# A minibinder against 8-oxo-dGTP diphosphatase

The starting design was an 81-residue helical minibinder that laid its second and third helices against the strands and C-terminal end of its target, 8-oxo-dGTP diphosphatase from Desulfonatronovibrio.

Target sequence: MEWIKVAAGIVVKESLVLIVKRPPGKTLAGFWEFPGGKAEPGESVENALKRELQEEISIKPVDFWLWTSIKKSYDHINAHVHFFIVNSFEGQVHSREKQELIWIHPADINEKDFLPADREILKKVVHIL

Starting binder: NDEDVDSEEEEEIAAEVERKIREKEEQAKSADLEGLRKILREAFRLANYVQESPLTKGVREYYFKRLRPLIQLLVRKILAQ

This is the structural model for those sequences.
Amino acid sequence: MEWIKVAAGIVVKESLVLIVKRPPGKTLAGFWEFPGGKAEPGESVENALKRELQEEISIKPVDFWLWTSIKKSYDHINAHVHFFIVNSFEGQVHSREKQELIWIHPADINEKDFLPADREILKKVVHIL
Amino acid sequence: NDEDVDSEEEEEIAAEVERKIREKEEQAKSADLEGLRKILREAFRLANYVQESPLTKGVREYYFKRLRPLIQLLVRKILAQ
Repeated sequence: MEWIKVAAGIVVKESLVLIVKRPPGKTLAGFWEFPGGKAEPGESVENALKRELQEEISIKPVDFWLWTSIKKSYDHINAHVHFFIVNSFEGQVHSREKQELIWIHPADINEKDFLPADREILKKVVHIL
Repeated sequence: NDEDVDSEEEEEIAAEVERKIREKEEQAKSADLEGLRKILREAFRLANYVQESPLTKGVREYYFKRLRPLIQLLVRKILAQ
């Protein structure tokens, strides 16, 4: 089976991480997630991360690296989600897709409100920060 | 642009960042779990300081390259606990 490549950014600033709320009309609307999206055909996951962060929240990642990945089947999609730690970025965080954004201490994130497929990654983020 | 950076100010910032990186590297050798988490948070704050400071592109990139392996090591050590 072919796995859809997905890039997600764990954007860190001063011990806070950036999370976004899935907008109305999307699958699993209302859940929080790390910002990101699907790679386009022929696009690397690194370039997908750069494009998605610019498109969604108006930042250009500067110092970032692949941290871990998970393979999940959800909502009729087989996704291979690549999580990047984003250590530094240019620009001011601003929602470009009318979703809610919050800078939050990881320990303050209510796991039940977080995207179910990503909760194991969230637990690791909470553990390290 | 790089030409707008004050070289004396850059030297002072670089010296401060260098000292803090070396201090965190040393502290990480013997820290317990809570200590490692504290050092990691401080390393992320230092990265933000590097990003926002008036530094030339080359010096900024150099310190990101110094900070990345430290952060990666800390994450590995914490998750191994």

From helix 2, Phe44 rested on the target's Val12, Ile85, Asn87 and Leu129. Helix 3 ran from the target's Val62 and Asp63, past Trp65 and Trp67, to His127 and Ile128. All structures and binding effects described here were computed, and none was measured at the bench. Each variant was built on the running best, initially the starting design, and compared with it.

## Along the target's strands and last helix

The first variant was Ala47His/Lys65Ala. The binder's Ala47, in helix 2, only grazed the target's Asn87, and its Lys65, in helix 3, had no lasting contact. The result was a large predicted loss, with no reliable binding pose. Histidine may have been too bulky beside the strand, although the lysine's removal could also have mattered.

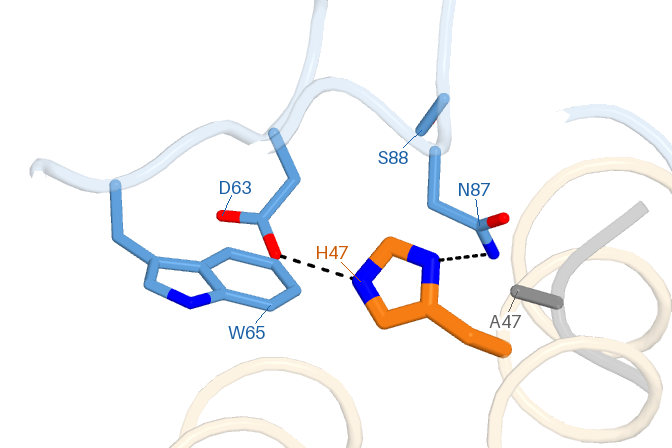
Ala47His near the target's Asp63, Trp65, Asn87 and Ser88, with the old side chain gray, the new one orange and target residues blue. Dashes in these pictures mark polar contacts in a single prediction; the text follows the consensus of the predictions, so the two can differ.

Ile71Thr/Leu79Glu changed two hydrophobic residues of helix 3: Ile71 lay against the target's Trp65, and Leu79 against its Lys124 and Ile128. A predicted gain followed, making this the running best. Glu79 still touched the target's Ile128 and added a hydrogen bond to Trp67, whereas Thr71 merely brushed Trp65 and Asn87. The binder's Val75 also shifted from the target's Trp67 to Trp65. A carboxylate is a good partner for a tryptophan's ring NH, so glutamate was the likelier contributor.

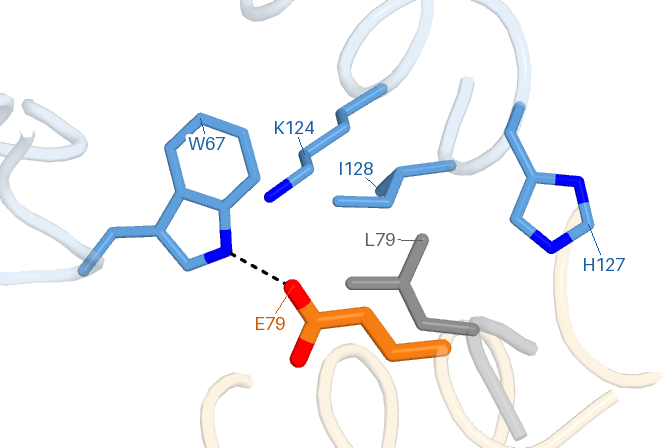
Leu79Glu beside the target's Trp67, Lys124, His127 and Ile128.

Next came Arg68Lys/Ile78Thr, also in helix 3. Arg68 formed a salt bridge with the target's Asp63 and leaned on Trp65, while Ile78 nestled against the target's His127 and Ile128. Predicted binding was essentially unchanged, and the running best stayed. The binder, however, docked differently: Lys68 now hydrogen-bonded to the backbone of the target's Val126, and Thr78 to its Asn87. The tie therefore did not show that these residues suited the original pose.

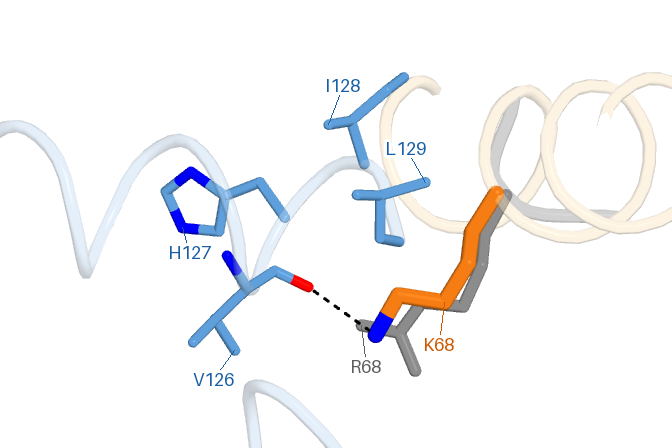
Arg68Lys by the target's Val126, His127, Ile128 and Leu129, with the old binder superimposed on the new pose.

In Arg41Lys/Gln72Pro, the outgoing Arg41 of helix 2 touched the target's Ser15, and Gln72 of helix 3 lay on its Trp65. This pair brought a large predicted loss, and no convincing complex formed. Proline lacks the backbone NH that a helix needs, which made it the stronger suspect.

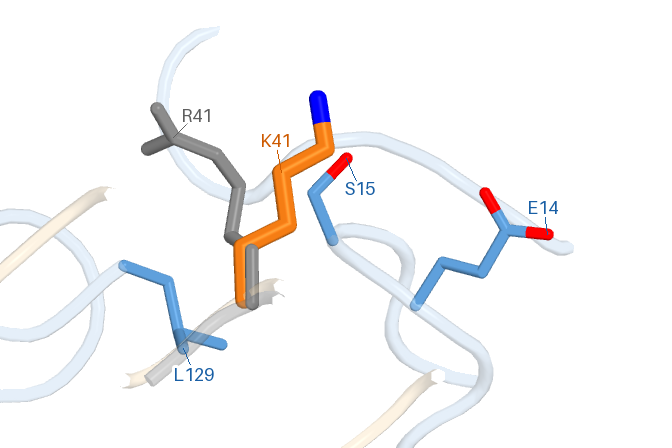
Arg41Lys near the target's Glu14, Ser15 and Leu129, with the variant overlaid on the earlier pose.

## Around the target's Asn87 and Leu129

Phe44Val/Phe64His replaced two of the binder's aromatic rings. Phe44 covered the target's Val12, Ile85, Asn87 and Leu129, and Phe64 of helix 3 covered its Val62, Asp63 and Ser88. The predicted loss was large, leaving the pose uncertain. Valine has much less reach and histidine is more polar, so either could have weakened the packing.

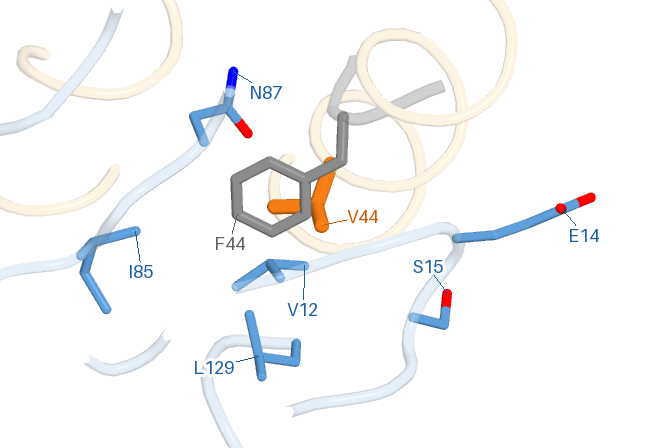
Phe44Val among the target's Val12, Ile85, Asn87 and Leu129.

Arg41His/Asn48Gln stayed within helix 2, where Arg41 touched the target's Ser15 and Asn48 only skimmed its Val12, Lys13, Glu14 and Asn87. This variant gave a predicted gain and became the running best. His41 settled against the target's Glu14, Ser15 and Leu129, hydrogen-bonding to the backbone of the last. Gln48, one carbon longer than asparagine, reached the backbone of the target's Phe89, and the binder's Ala47 closed in on Asn87. Both new hydrogen bonds plausibly helped.

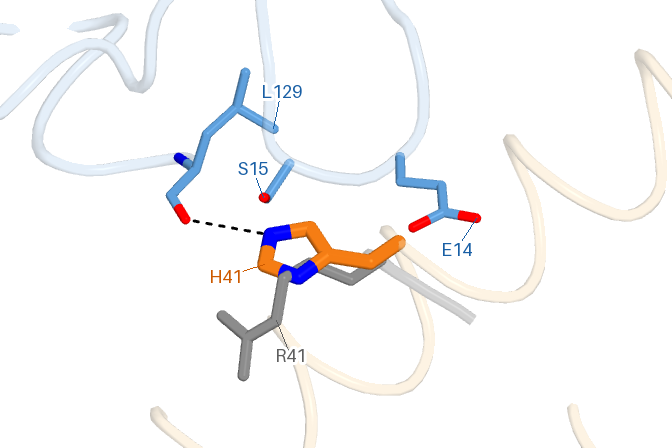
Arg41His next to the target's Glu14, Ser15 and Leu129.

Thr71Ile/Arg76Ala restored the original residue at 71 and shortened another in helix 3. Thr71 had been in faint contact with the target's Trp65 and Asn87, and Arg76 had hydrogen-bonded to the backbone of its Trp67. The pair earned a predicted gain and was carried forward. Ile71 packed against both Trp65 and Asn87, while Ala76 made no stable contact. The binder's Arg68 also gained a hydrogen bond to the backbone of the target's Phe64. Better filling beside the tryptophan may have outweighed the lost arginine bond, suggesting that threonine had been a passenger earlier.

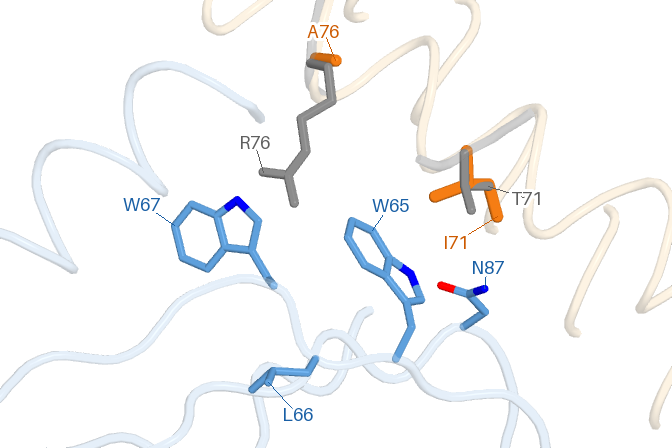
Thr71Ile/Arg76Ala alongside the target's Trp65, Leu66, Trp67 and Asn87.

Phe44Tyr/Ile78Pro altered the ring over the target's Val12, Ile85 and Leu129, together with the isoleucine against its His127 and Ile128. A large predicted loss resulted, without a dependable pose. Tyrosine may have pushed a hydroxyl into a mostly nonpolar patch, and proline may have distorted the end of helix 3.

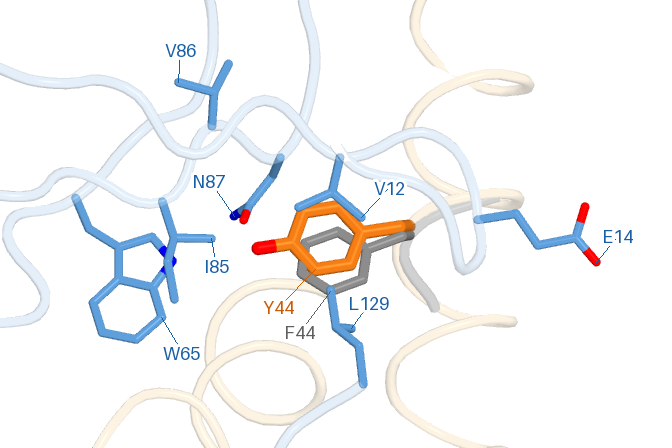
Phe44Tyr near the target's Val12, Ile85, Asn87 and Leu129, with the variant placed in the earlier pose.

## Near the target's Asp63 and the edges of the site

Phe64Ile/Arg68Tyr changed neighbouring turns of helix 3. The binder's Phe64 sat on the target's Val62, Asp63 and Ser88, and Arg68 paired with that same aspartate. Here the predicted loss was large, and the binder found no well-defined position. Tyrosine cannot form the salt bridge, and isoleucine lacks a flat ring, so both were possible causes.

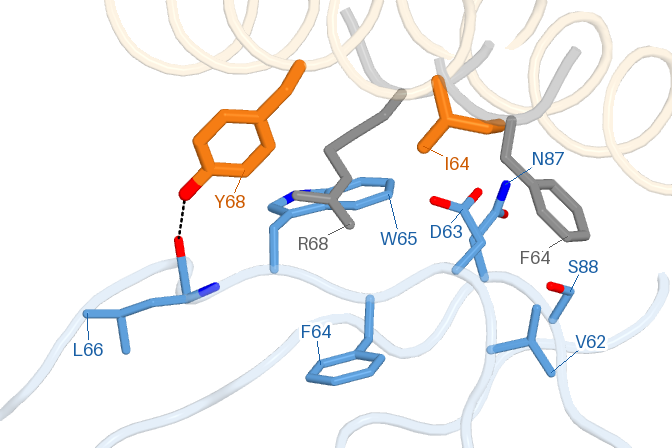
Phe64Ile/Arg68Tyr facing the target's Val62, Asp63, Phe64, Trp65 and Ser88.

Arg37Val/Phe64Tyr involved opposite ends of the site. Arg37 of helix 2 hydrogen-bonded to the side chain and backbone of the target's His127, while the binder's Phe64 lay over the target's Val62, Asp63 and Ser88. The variant suffered a large predicted loss, and its docking was unresolved. Valine cannot supply those bonds and favors helices less than arginine, so the added hydroxyl was not necessarily responsible.

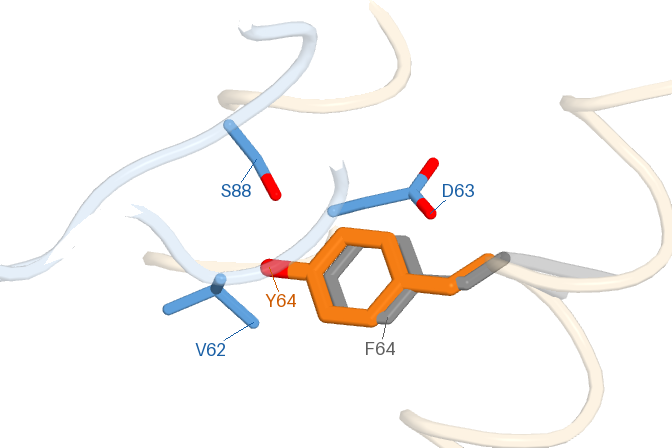
Phe64Tyr by the target's Val62, Asp63 and Ser88, with the variant mapped onto the earlier pose.

Then came Arg45Lys/Gln72Leu. Arg45 of helix 2 made a salt bridge with the target's Glu14, and Gln72 rested on its Trp65. The outcome was a large predicted loss. Leu72 still met the tryptophan, but Lys45 held no steady contact, and the binder's Arg68 packed less closely on the target's Asp63. Charge alone may not have sufficed at 45, where arginine offers more reach and more hydrogen-bond donors.

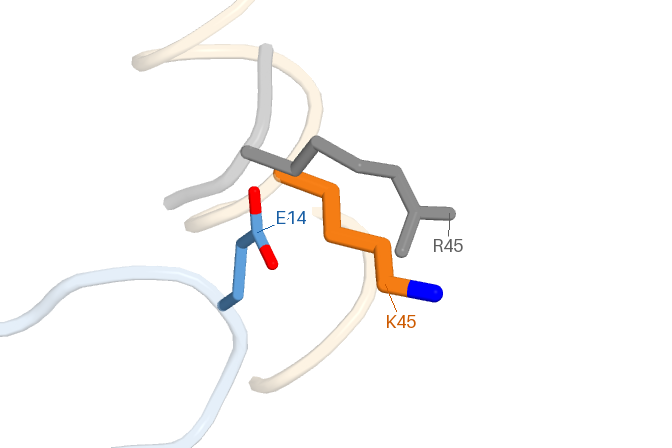
Arg45Lys and the target's Glu14.

## Around the target's Phe89, Trp65 and His127

In Gln51Leu/Ile78His, the original Gln51 of helix 2 lay against the target's Ser88 and Phe89, and Ile78 against its His127 and Ile128. The calculations returned a large predicted loss and no trustworthy pose. Leucine may have suited the polar strand edge poorly, or histidine may have fitted the isoleucine's space badly.

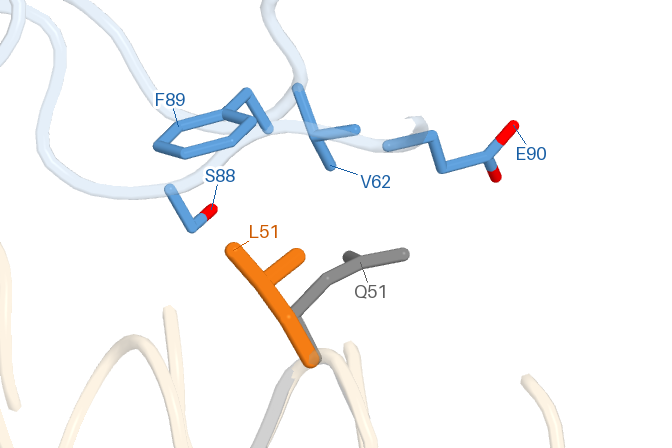
Gln51Leu near the target's Ser88, Phe89 and Glu90, with the variant superimposed on the earlier pose.

Ile71Trp/Ile78Gln exchanged two isoleucines of helix 3, one touching the target's Trp65 and Asn87, the other its His127 and Ile128. No credible complex emerged from this large predicted loss. Tryptophan could have crowded position 71, while glutamine made position 78 more polar.

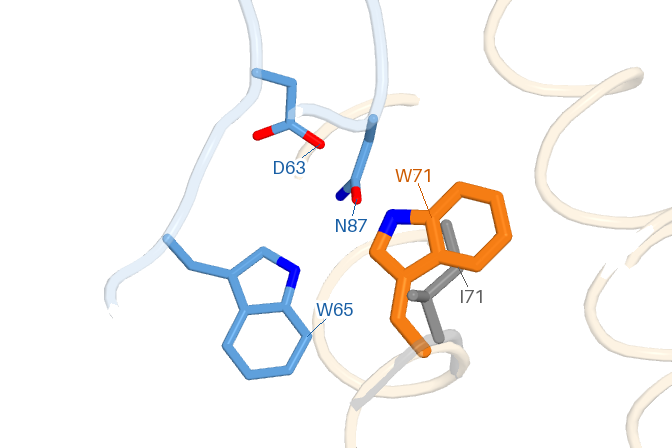
Ile71Trp by the target's Asp63, Trp65 and Asn87, with the variant set in the earlier pose.

Gln72Thr/Ile78Ser shortened the glutamine on the target's Trp65 and the isoleucine on its His127 and Ile128. It too showed a large predicted loss, with no settled pose. Serine probably left the target's Ile128 poorly covered, though threonine, a weak helix former, may have contributed.

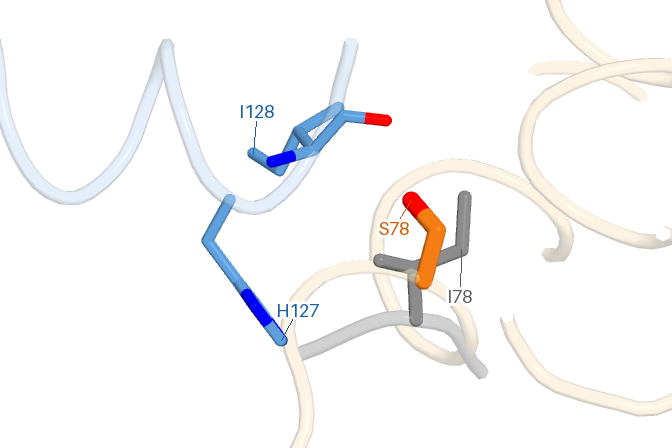
Ile78Ser beside the target's His127 and Ile128, with the variant overlaid on the earlier pose.

## Around the target's C-terminal residues

With Leu40Ala/Glu79Ile, the residues replaced were Leu40 of helix 2, touching the target's Leu129, and Glu79, bonded to its Trp67 and touching Ile128. The predicted loss was large. Ala40 only grazed the target's Ile128, and Ile79 packed on Lys124 and Ile128 without the hydrogen bond. The binder's Leu33 and His41 also lost contacts, and its Glu52 came near the target's like-charged Glu14. Reduced packing at 40 and the missing bond at 79 could both have counted.

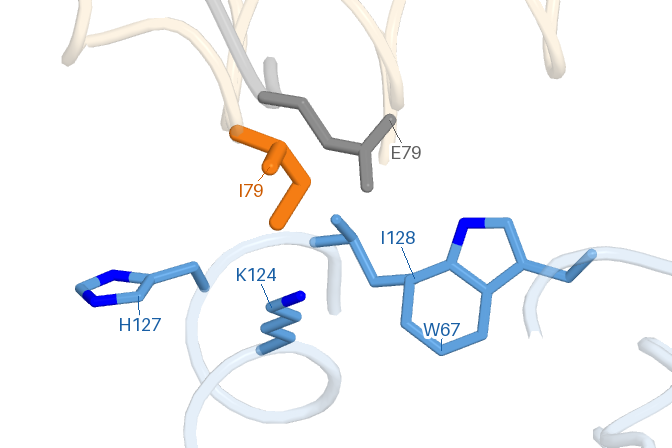
Glu79Ile among the target's Trp67, Lys124, His127 and Ile128.

Phe44Tyr/Phe64Arg changed the binder's rings over the target's Val12, Ile85 and Leu129 and over its Val62, Asp63 and Ser88. This meant a large predicted loss, with the pose undetermined. Both mutations added polarity where a nonpolar ring had packed, and any attraction between arginine and the target's Asp63 apparently did not compensate.

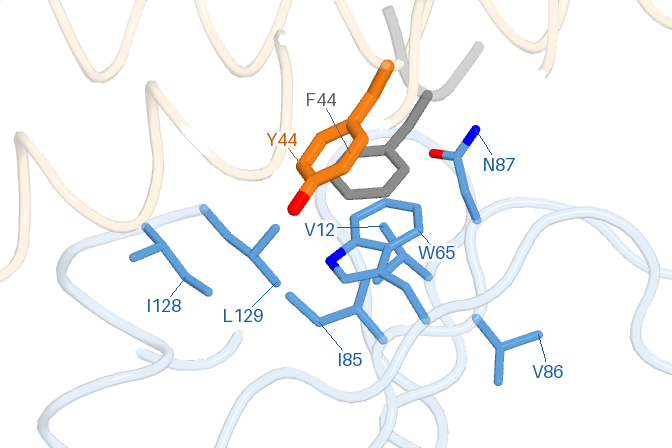
Phe44Tyr near the target's Val12, Ile85, Asn87 and Leu129.

## The whole interface

The best design overall was the one produced by Thr71Ile/Arg76Ala. It differed from the start by Arg41His/Asn48Gln/Arg76Ala/Leu79Glu and showed a large predicted gain over it, with a confidently modelled interface.

Final binder: NDEDVDSEEEEEIAAEVERKIREKEEQAKSADLEGLRKILHEAFRLAQYVQESPLTKGVREYYFKRLRPLIQLLVAKIEAQ

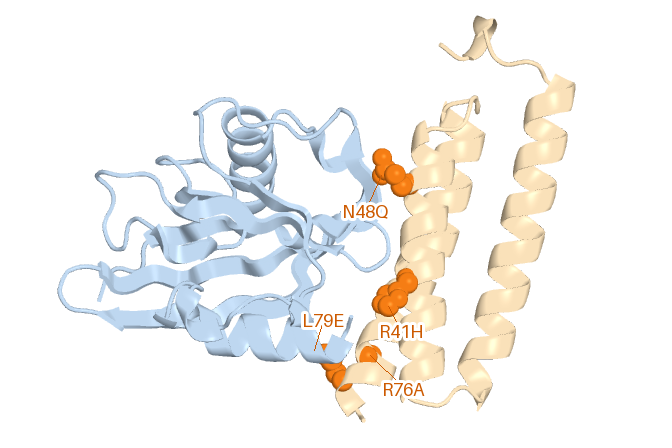
The final complex, with the target pale blue, the binder pale orange and side chains that differ from the start as orange spheres.

Because mutations came in pairs, individual preferences remained inferences. The predictions favored a nonpolar core on the binder: Phe44 over the target's Val12, Ile85 and Leu129, Phe64 over its Val62, Leu40 against its Leu129, Ile71 beside its Trp65 and Ile78 against its His127 and Ile128.

Around that core, they favored polar side chains able to reach specific partners. The binder's Arg37, Arg45 and Arg68 met the target's His127, Glu14 and Asp63, respectively. His41 and Gln48 bonded to the backbone of the target's Leu129 and Phe89, and Glu79 to its Trp67. Glutamine remained the choice at binder positions 51 and 72, and alanine sufficed at 76.

The predictions argued against prolines in helix 3, extra bulk at 47 or 71, lysine at 45, and smaller or more polar replacements in the core, above all at 44, 64 and 78.